A tyrosine at the end of a helix, next to an isoleucine and just ahead of a polar loop, marks this site on pyridoxamine 5'-phosphate oxidase from Methanospirillum. The binder is a 94-residue miniprotein that meets it with beta strands and their connecting loops. All structures here are computed, as is every gain, loss or tie; none is measured.

Target sequence, possibly one domain of the protein: MTQITEFFKPGTTVNIATIDDGLPRVRPFQFQFESDGKLFFCTAKTKDVYNQLTKNPAIEFVATSPEYVTMRVSGKVTFTDDKNLKEKILSGNELIKTIYQTSDNPVFTLFYLDHGSVKISTMTGEPDKYLTF

Starting binder: GILSMKKLGDNYYQLTIEDDNGNEFYVYVWKANDEYLVYAEKIGDDDMTAYRATVIDDDDDDDDILTIRLTKVNPEDVDVDDDDDTIIVTFRLQ

Computed backbone of the complex, before any changes:
Amino acid sequence: MTQITEFFKPGTTVNIATIDDGLPRVRPFQFQFESDGKLFFCTAKTKDVYNQLTKNPAIEFVATSPEYVTMRVSGKVTFTDDKNLKEKILSGNELIKTIYQTSDNPVFTLFYLDHGSVKISTMTGEPDKYLTF
Amino acid sequence: GILSMKKLGDNYYQLTIEDDNGNEFYVYVWKANDEYLVYAEKIGDDDMTAYRATVIDDDDDDDDILTIRLTKVNPEDVDVDDDDDTIIVTFRLQ
């Protein structure tokens, strides 16, 4: 969606909440890109968040702009190891390339939302806006 | 130093290492295009930091001995190495 990608540019840090046996967990992620209506992130299969998401793929993430616009996104993620998508991340993100080096890295994996719910809030007194994708 | 090594598959290993401050790391080693590559992550909490992990001494006469270097990455300038946070380990693959 145009409004989502206008707010979440590649490299935007968001805080993603996950479920760990009924308990909330949260940590920052760097949003990578939108492709074919999908919002992409990456992680390592060795991290706790990967295990949490494979057991329960429900997430919510939030970011606030310098203008105090807050966008909250929720949905269920899907993992992919597609080599072309991995190469796209590595070619476009120097930090991720430094960490994972190649698309053949056995722990390097991607996850995405292909549909979800969005809540947009501002500090202007305007009512919250709700979208889906 | 190295605390343990586990073989996860053909040319795929997990090391546990410890730095001088007692911080522990997983280091994963795999082979791609006839070269060993490495990935490292700090064991524990939220993993808010990232590390550059590289093989720096791959002796062609003994492919089973590797030297790796771990350096904390500055996300604002990934080209800057911080020698104070550098860990170097040498080991033989089993």
């Amino acid at each position: 969606m145009t409004q989502i990608t206008e707010f979440f540019k590649p490299g935007t840090t968001v805080n993603i909440a996950t479920i760990d046996d009924g308990l909330p967990r949260v940590r920052p992620f760097q949003f990578q890109f939108e492709s074919d209506g999908k919002l992409f992130f990456c992680t390592a299969k060795t991290k706790d968040v990967y295990n949490q998401l494979t057991k329960n793929p429900a997430i919510e993430f939030v970011a606030t702009s310098p203008e105090y616009v807050t966008m909250r996104v929720s949905g269920k993620v899907t993992f992919t190891d597609d080599k072309n998508l991995k190469e796209k991340i590595l070619s476009g993100n120097e930090l991720i390339k430094t960490i994972y080096q190649t698309s053949d890295n056995p722990v390097f994996t991607l996850f995405y939302l292909d549909h979800g719910s969005v809540k947009i809030s501002t500090m202007t007194g305007e009512p919250d806006k709700y979208l889906t994708f | 130093g190295i605390l343990s090594m586990k073989k996860l598959g053909d040319n795929y290993y997990q090391l546990t290492i410890e730095d001088d401050n007692g911080n522990e790391f997983y280091v994963y080693v795999w082979k791609a295009n006839d070269e060993y590559l490495v990935y490292a992550e700090k064991i524990g909490d939220d993993d808010m930091t990232a590390y550059r992990a590289t093989v720096i001494d791959d002796d062609d006469d003994d492919d089973d001995i590797l030297t790796i270097r771990l350096t904390k990455v500055n996300p604002e300038d990934v080209d800057v190495d911080d020698d104070d946070d550098t860990i170097i380990v040498t080991f033989r693959l089993q």

That tyrosine is the target's Tyr100. Each step makes substitutions in the baseline, the best binder so far, and is judged against it.

## Step 1: Tyr39Leu and Arg52Phe

The binder's Tyr39, on strand 4, lies against the target's Ala44, Ile99, Tyr100 and Val107, while Arg52, on strand 5, rests on Thr98. With Tyr39Leu and Arg52Phe, the binder is predicted to hold the target far less firmly. No reliable bound arrangement emerges. Losing an aromatic ring from a largely nonpolar patch is a plausible cause, but the two changes cannot be separated. Both are dropped.

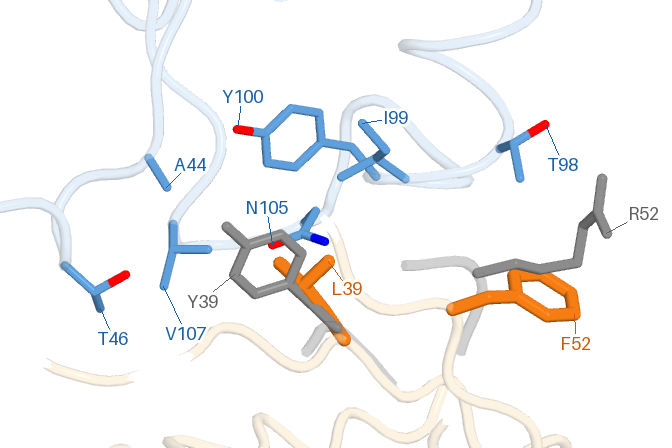
Tyr39Leu and Arg52Phe near the target's Thr98, Ile99 and Tyr100, with old side chains gray, new ones orange and target residues blue. These views use one predicted model apiece and draw its polar contacts as dashes; the discussion ignores those that don't recur across predictions.

## Step 2: Gln14Glu, Leu37Tyr, Glu41His and Val73Ile

In the binder, Gln14 has no lasting contact, Leu37 touches the target's Thr102, Glu41 hydrogen-bonds to Thr46, and Val73 grazes Leu95 and Thr98. With all four substitutions in place, the binder is predicted to outperform the baseline, and they are carried forward.

Tyr37 spans Gln101 and Thr102, His41 leans on Thr46, Ile73 also brushes Ile99, and Glu14 stays free. Nearby, the binder's Trp30 gains a hydrogen bond to Thr102. Broader coverage of that loop may help, though no single substitution can be credited.

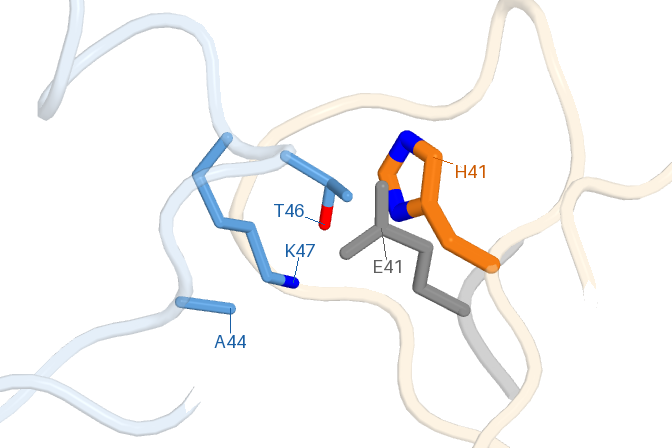
Glu41His beside the target's Ala44, Thr46 and Lys47.

## Step 3: Ala50Trp and Val78Ser

Both are binder loop residues: Ala50 meets the target's Ile99, and Val78 meets Glu94 and Leu95. The double mutant looks like a step backward in the predictions and is set aside. Trp50 finds no partner beyond Ile99, and Ser78 lets go of the helix. Either unhelpful bulk or the loss of a nonpolar contact could be responsible.

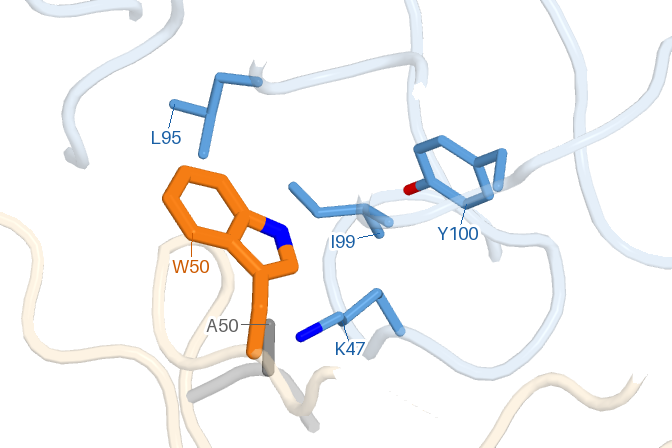
Ala50Trp near the target's Leu95, Ile99 and Tyr100.

## Step 4: Asn33Lys

The binder's Asn33 sits in a loop with no persistent target contact. Predicted binding with Asn33Lys is steady. The lysine makes no lasting contact either, so its charge presumably has little to act on. Asn33 stays.

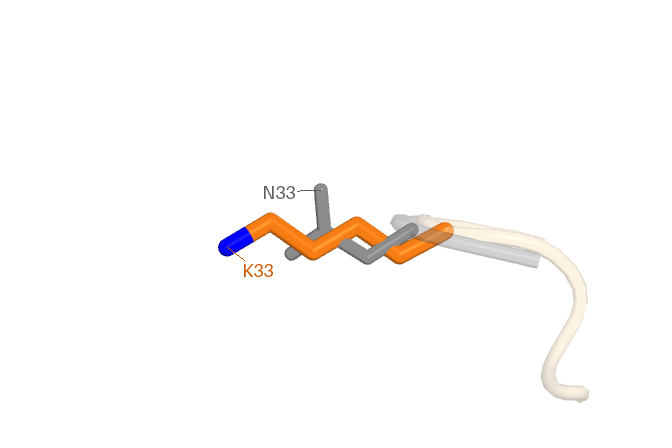
Asn33Lys, with no target residue near enough to be drawn.

## Step 5: Tyr28Val and Trp30Tyr

On binder strand 3, Tyr28 covers the target's Thr46, Pro106 and Val107. Trp30 hydrogen-bonds to Thr102 and lies along Asp104, Asn105 and Pro106. With Tyr28Val and Trp30Tyr, the modelled binder holds the target more firmly, and this becomes the baseline.

Tyr30 keeps the tryptophan's contacts and adds a hydrogen bond to the backbone of Tyr100. Val28 gives up Thr46, to which the binder's His41 now hydrogen-bonds through both side chain and backbone. The smaller residue may make room for histidine while the new hydroxyl secures the loop, but their shares are unknown.

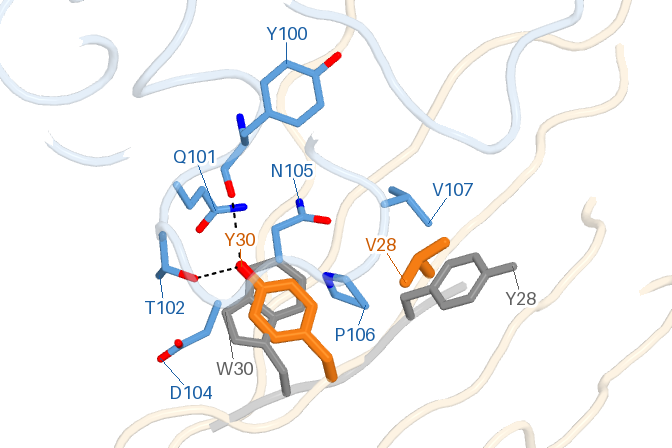
Trp30Tyr and Tyr28Val along the target's loop from Tyr100 to Val107.

## Step 6: Tyr39Val

The binder's Tyr39 bridges the target's Ala44, Ile99, Tyr100 and Val107. With Tyr39Val in place, the binder is predicted to underperform the baseline by a wide margin. Valine retains Ile99 and Tyr100 but loses Ala44 and Val107, and the binder's Tyr37 slips off Gln101. A short, branched side chain apparently cannot span this patch, however hydrophobic it is. Tyr39 is retained.

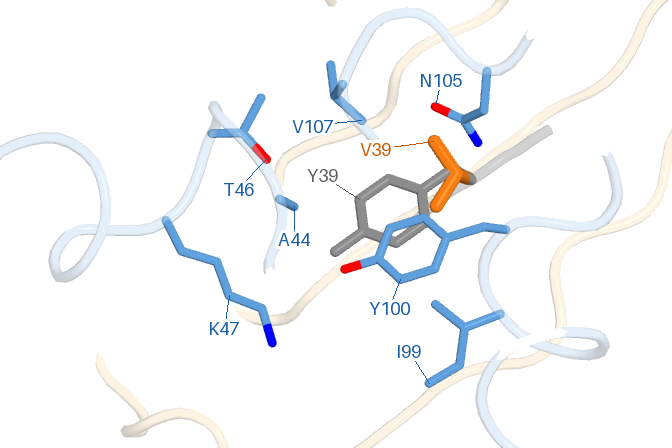
Tyr39Val among the target's Ala44, Ile99, Tyr100 and Val107.

## Step 7: Tyr39Met and Ala53Phe

Tyr39 occupies that same patch, and the binder's Ala53 hydrogen-bonds through its backbone to the target's Gln101. The computed result for this pair looks like a large step backward, and neither is kept. Met39 reaches Val107 but misses Ala44, while Phe53 rests against Gln101 without the hydrogen bond. Either could contribute, although the result fits a preference for a broad, rigid ring at position 39.

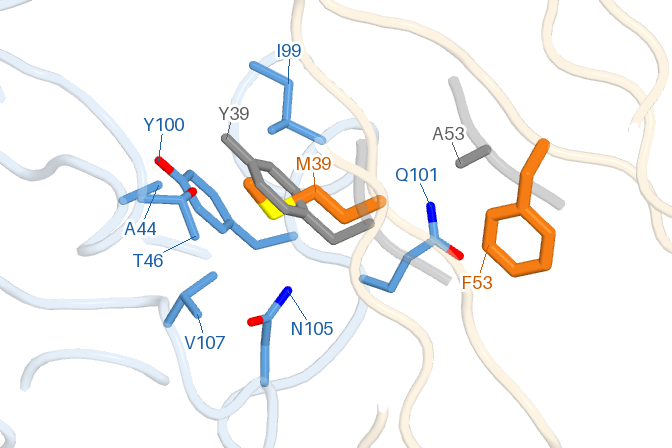
Tyr39Met and Ala53Phe near the target's Ala44, Ile99, Tyr100 and Gln101.

## Step 8: His41Tyr

The binder's His41, on strand 4, hydrogen-bonds to the side chain and backbone of the target's Thr46 and touches Lys47. With His41Tyr, predicted binding worsens sharply, and the model cannot place the binder with any certainty. Tyrosine is probably too large here, with its hydroxyl too far out to reproduce the bonds to Thr46. His41 remains.

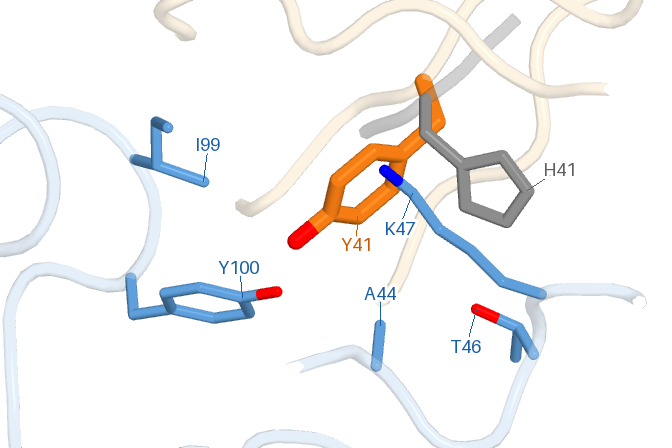
His41Tyr laid onto the earlier design's pose, near the target's Thr46 and Lys47.

## Step 9: Tyr12Trp

Tyr12, on binder strand 2, lies against the target's Pro106. With Tyr12Trp, the binder is expected to hold the target about as firmly. Tryptophan meets the same proline and nothing new. Aromatic faces pair well with proline rings, and either one seems sufficient. The baseline keeps Tyr12.

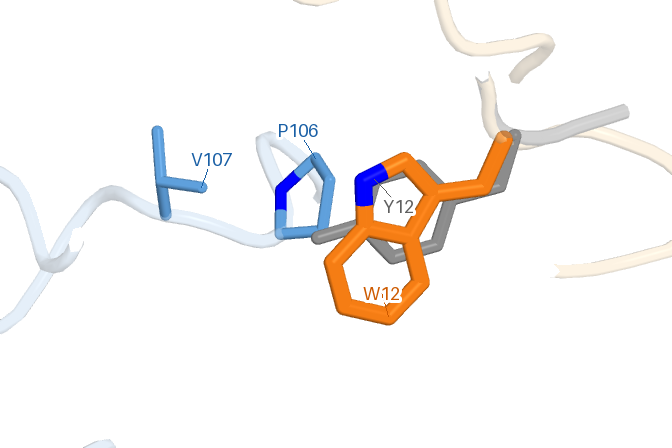
Tyr12Trp beside the target's Pro106 and Val107.

## Step 10: His41Glu

This substitution restores the binder's starting residue in place of the histidine that engages the target's Thr46 and Lys47. With His41Glu in place, the binder roughly matches the baseline in the predictions. Glutamate keeps a hydrogen bond to Thr46, though the backbone bond and the Lys47 contact go. Taken with step 8, this suggests that a moderately sized polar partner for Thr46 is enough. His41 stays.

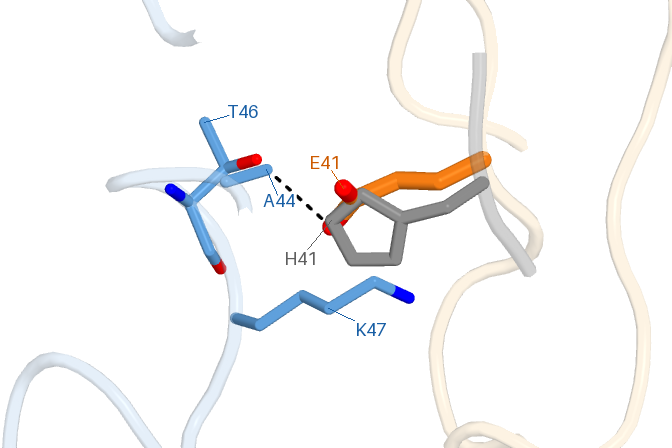
His41Glu next to the target's Thr46 and Lys47.

## Step 11: Val78Thr

In this baseline, the binder's Val78 touches Glu94 on the target's helix. The Val78Thr mutant looks like a wash for predicted binding and is not adopted. Threonine settles against Leu95 instead. It shares valine's branched shape, which may explain why it stays on the helix where the serine of step 3 does not.

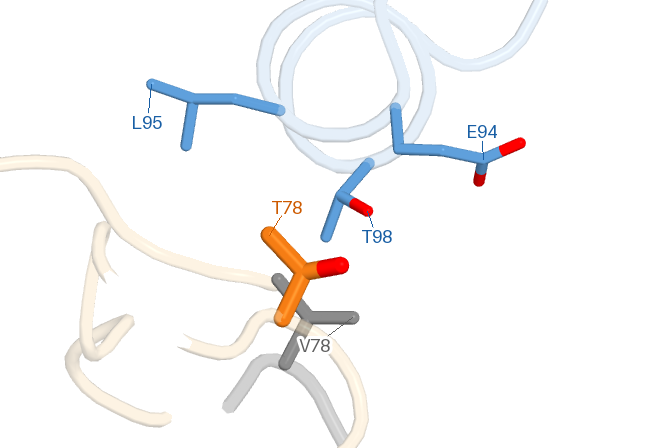
Val78Thr near the target's Glu94, Leu95 and Thr98.

## Step 12: Thr54Arg

Thr54, on binder strand 5, has no regular partner on the target. With Thr54Arg, predicted binding improves, and the substitution joins the baseline.

Arginine lies along the target's Gln101 and hydrogen-bonds both to it and to the backbone of Thr98. Meanwhile, the binder's Val38 and Ala53 lose their backbone bonds to Gln101. The exchange probably pays because the end of a helix exposes carbonyl oxygens, which suit a long, positively charged hydrogen-bond donor.

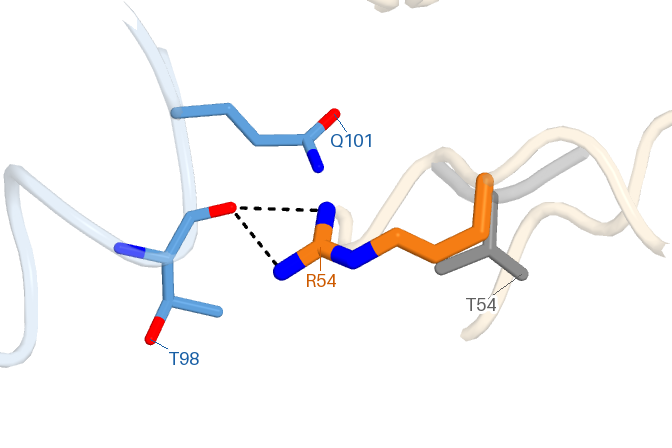
Thr54Arg with the target's Thr98 and Gln101.

## Step 13: Tyr30Trp and Arg54Ile

The binder's Tyr30 hydrogen-bonds to the target's Thr102 and Tyr100 backbone, and Arg54 to Gln101 and the Thr98 backbone. With Tyr30Trp and Arg54Ile, the binder is predicted to hold the target much less firmly, so both are discarded.

Trp30 keeps its other loop contacts but loses Tyr100, and Ile54 no longer engages the target. The binder's Val38 and Ala53 regain their bonds to Gln101, while His41 loses its bond to the Thr46 backbone. Giving up these links to the target's main chain probably explains the fall, though neither substitution is isolated.

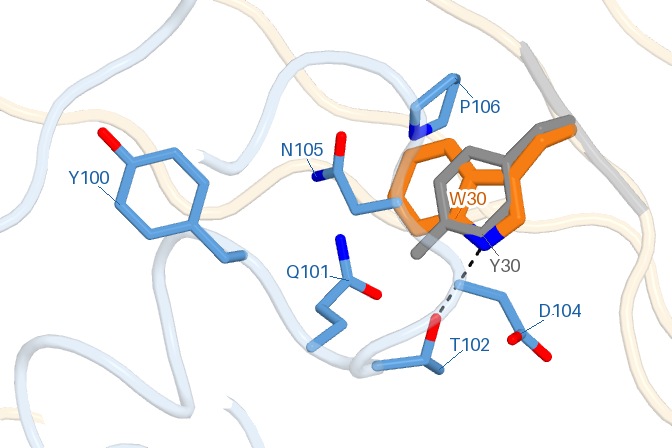
Tyr30Trp beside the target's Tyr100, Thr102, Asn105 and Pro106.

## Step 14: Tyr26Val

Tyr26, on binder strand 3, only skims the target's Thr46. With Tyr26Val in place, the modelled binder is on a par with the baseline. Valine makes firmer contact with Thr46, but this seems too minor to matter, and the ring appears dispensable. The baseline is unchanged.

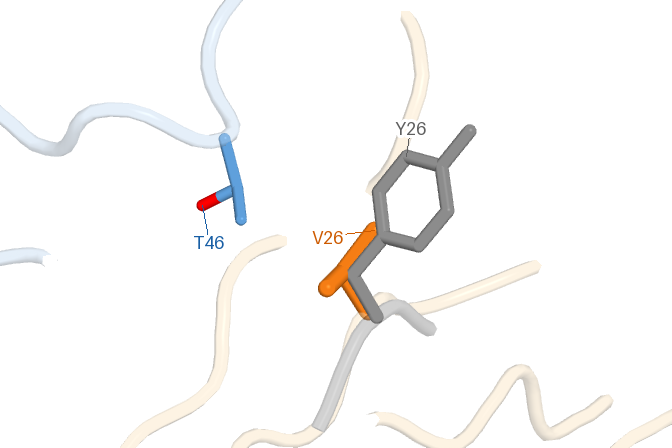
Tyr26Val next to the target's Thr46.

## Step 15: Tyr26Val and Met48Gly

Here the replacement of Tyr26, at the edge of the target's Thr46, is paired with that of the binder's Met48, a loop residue resting on Pro28. The pair looks like a wash in the predictions and is not kept. Val26 again meets Thr46, and Gly48 hardly reaches Pro28. Since Tyr26Val alone is neutral, the methionine contact probably contributes little.

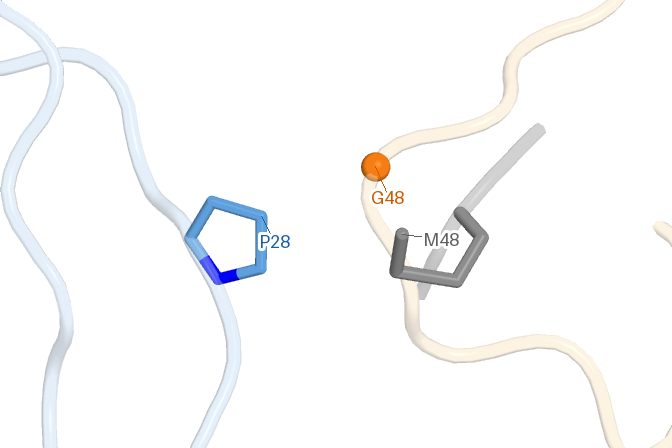
Met48Gly near the target's Pro28.

## Step 16: Tyr30Ile

The binder's Tyr30 lies along the target's Asp104, Asn105 and Pro106 and hydrogen-bonds to Thr102 and the Tyr100 backbone. With Tyr30Ile, predicted binding is far worse, and no dependable complex is obtained. Isoleucine has neither a flat ring nor a polar group, whereas tyrosine and tryptophan offer both. The loop probably needs at least one of these features. Tyr30 is retained.

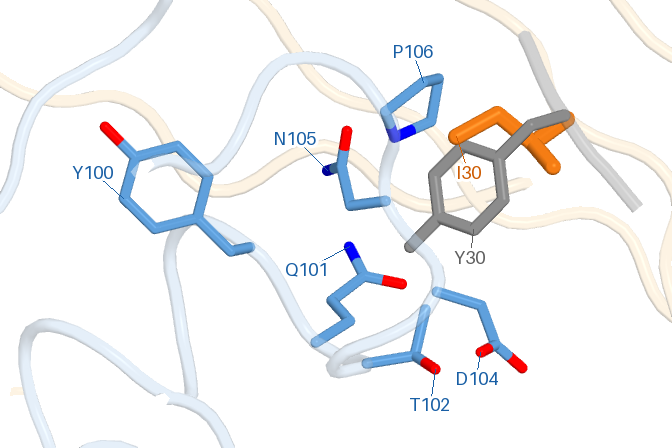
Tyr30Ile by the target's loop from Tyr100 to Pro106.

## Step 17: Arg52Ser

The binder's Arg52 leans on the target's Thr98. With Arg52Ser, the computed hold on the target is about as firm. Serine just brushes Thr98, and the binder's Val78 comes away from Glu94 and Leu95. The binder's Asp79 also leaves the like-charged Glu94, which may offset those losses. Arg52 stays, but its dispensability points toward Tyr39Leu in step 1, without clearing the phenylalanine.

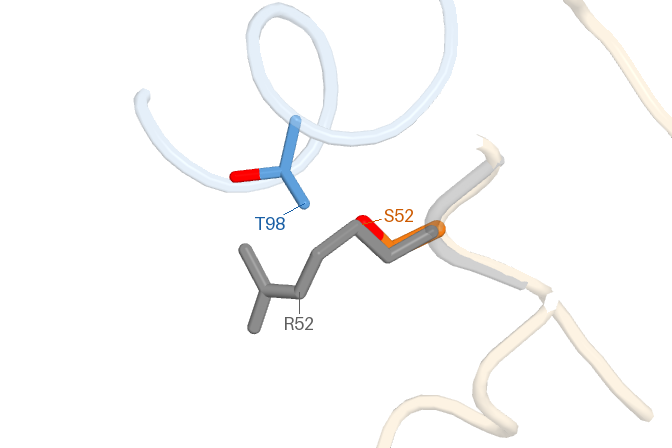
Arg52Ser beside the target's Thr98.

## Step 18: Glu14Asp, Val38Ile, Asp46Glu and Arg52Lys

In the binder, Glu14 grazes the target's Thr46, Val38 grazes Gln101, and Arg52 touches Thr98. The binder's Asp46 hydrogen-bonds through its backbone to Lys47, and also to the backbone of the like-charged Asp48. With all four substitutions in place, the binder is predicted to match the baseline, and none is adopted.

Asp14 loses touch, Ile38 also brushes Ile99, and Lys52 still meets Thr98. Glu46 keeps the hydrogen bonds and the unfavorable charge pairing. Each change preserves the side chain's character, which may be why shifts elsewhere, including the binder's Val28 leaving Pro106 and Val107, have little net effect.

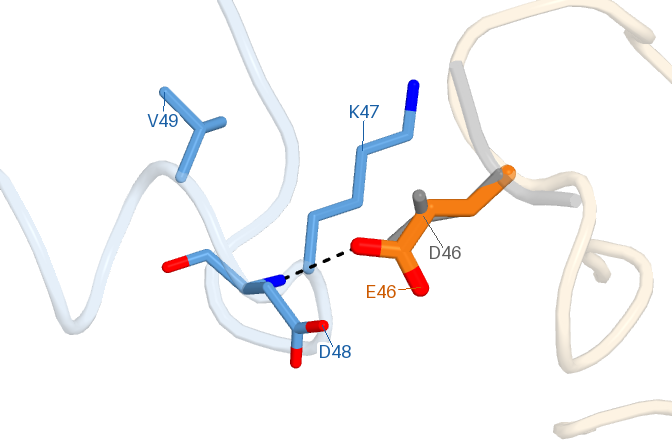
Asp46Glu near the target's Lys47, Asp48 and Val49.

## What the target favors

The best design is the one from step 12, carrying Gln14Glu, Tyr28Val, Trp30Tyr, Leu37Tyr, Glu41His, Thr54Arg and Val73Ile. It is predicted to bind far better than the start, with a confidently modelled interface.

Final binder: GILSMKKLGDNYYELTIEDDNGNEFYVVVYKANDEYYVYAHKIGDDDMTAYRARVIDDDDDDDDILTIRLTKINPEDVDVDDDDDTIIVTFRLQ

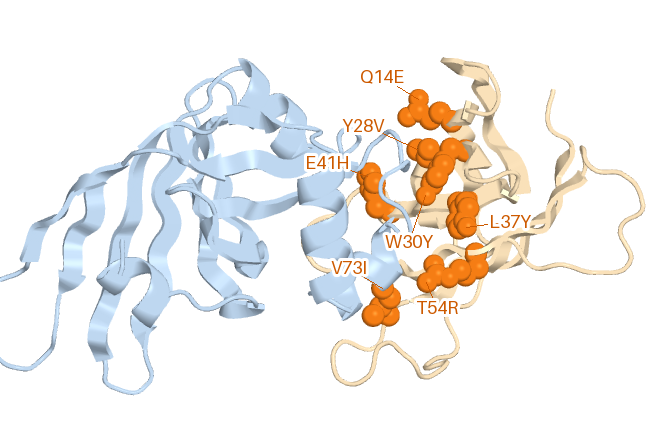
The final complex, with the target pale blue, the binder pale orange and side chains that differ from the start as orange spheres.

The predictions favor tyrosine at binder position 39, spanning the target's Ala44, Ile99, Tyr100 and Val107. They favor another at position 30, with its ring along Asp104 to Pro106 and hydrogen bonds to Thr102 and the Tyr100 backbone. Position 41 suits histidine or glutamate as a partner for Thr46, and position 54 suits arginine, reaching Gln101 and the Thr98 backbone. Val28 and Tyr37 contact the target's loop, but their benefit is seen only in combination with other changes.

Binder positions 12, 26, 33, 48 and 52 accept some variation, and position 78 takes valine or threonine. The predictions argue against aliphatic replacements at 30 or 39, tyrosine at 41, and the pairing of Trp50 with Ser78. Above all, they favor keeping both central tyrosines and supplying hydrogen-bond partners for the target's exposed backbone.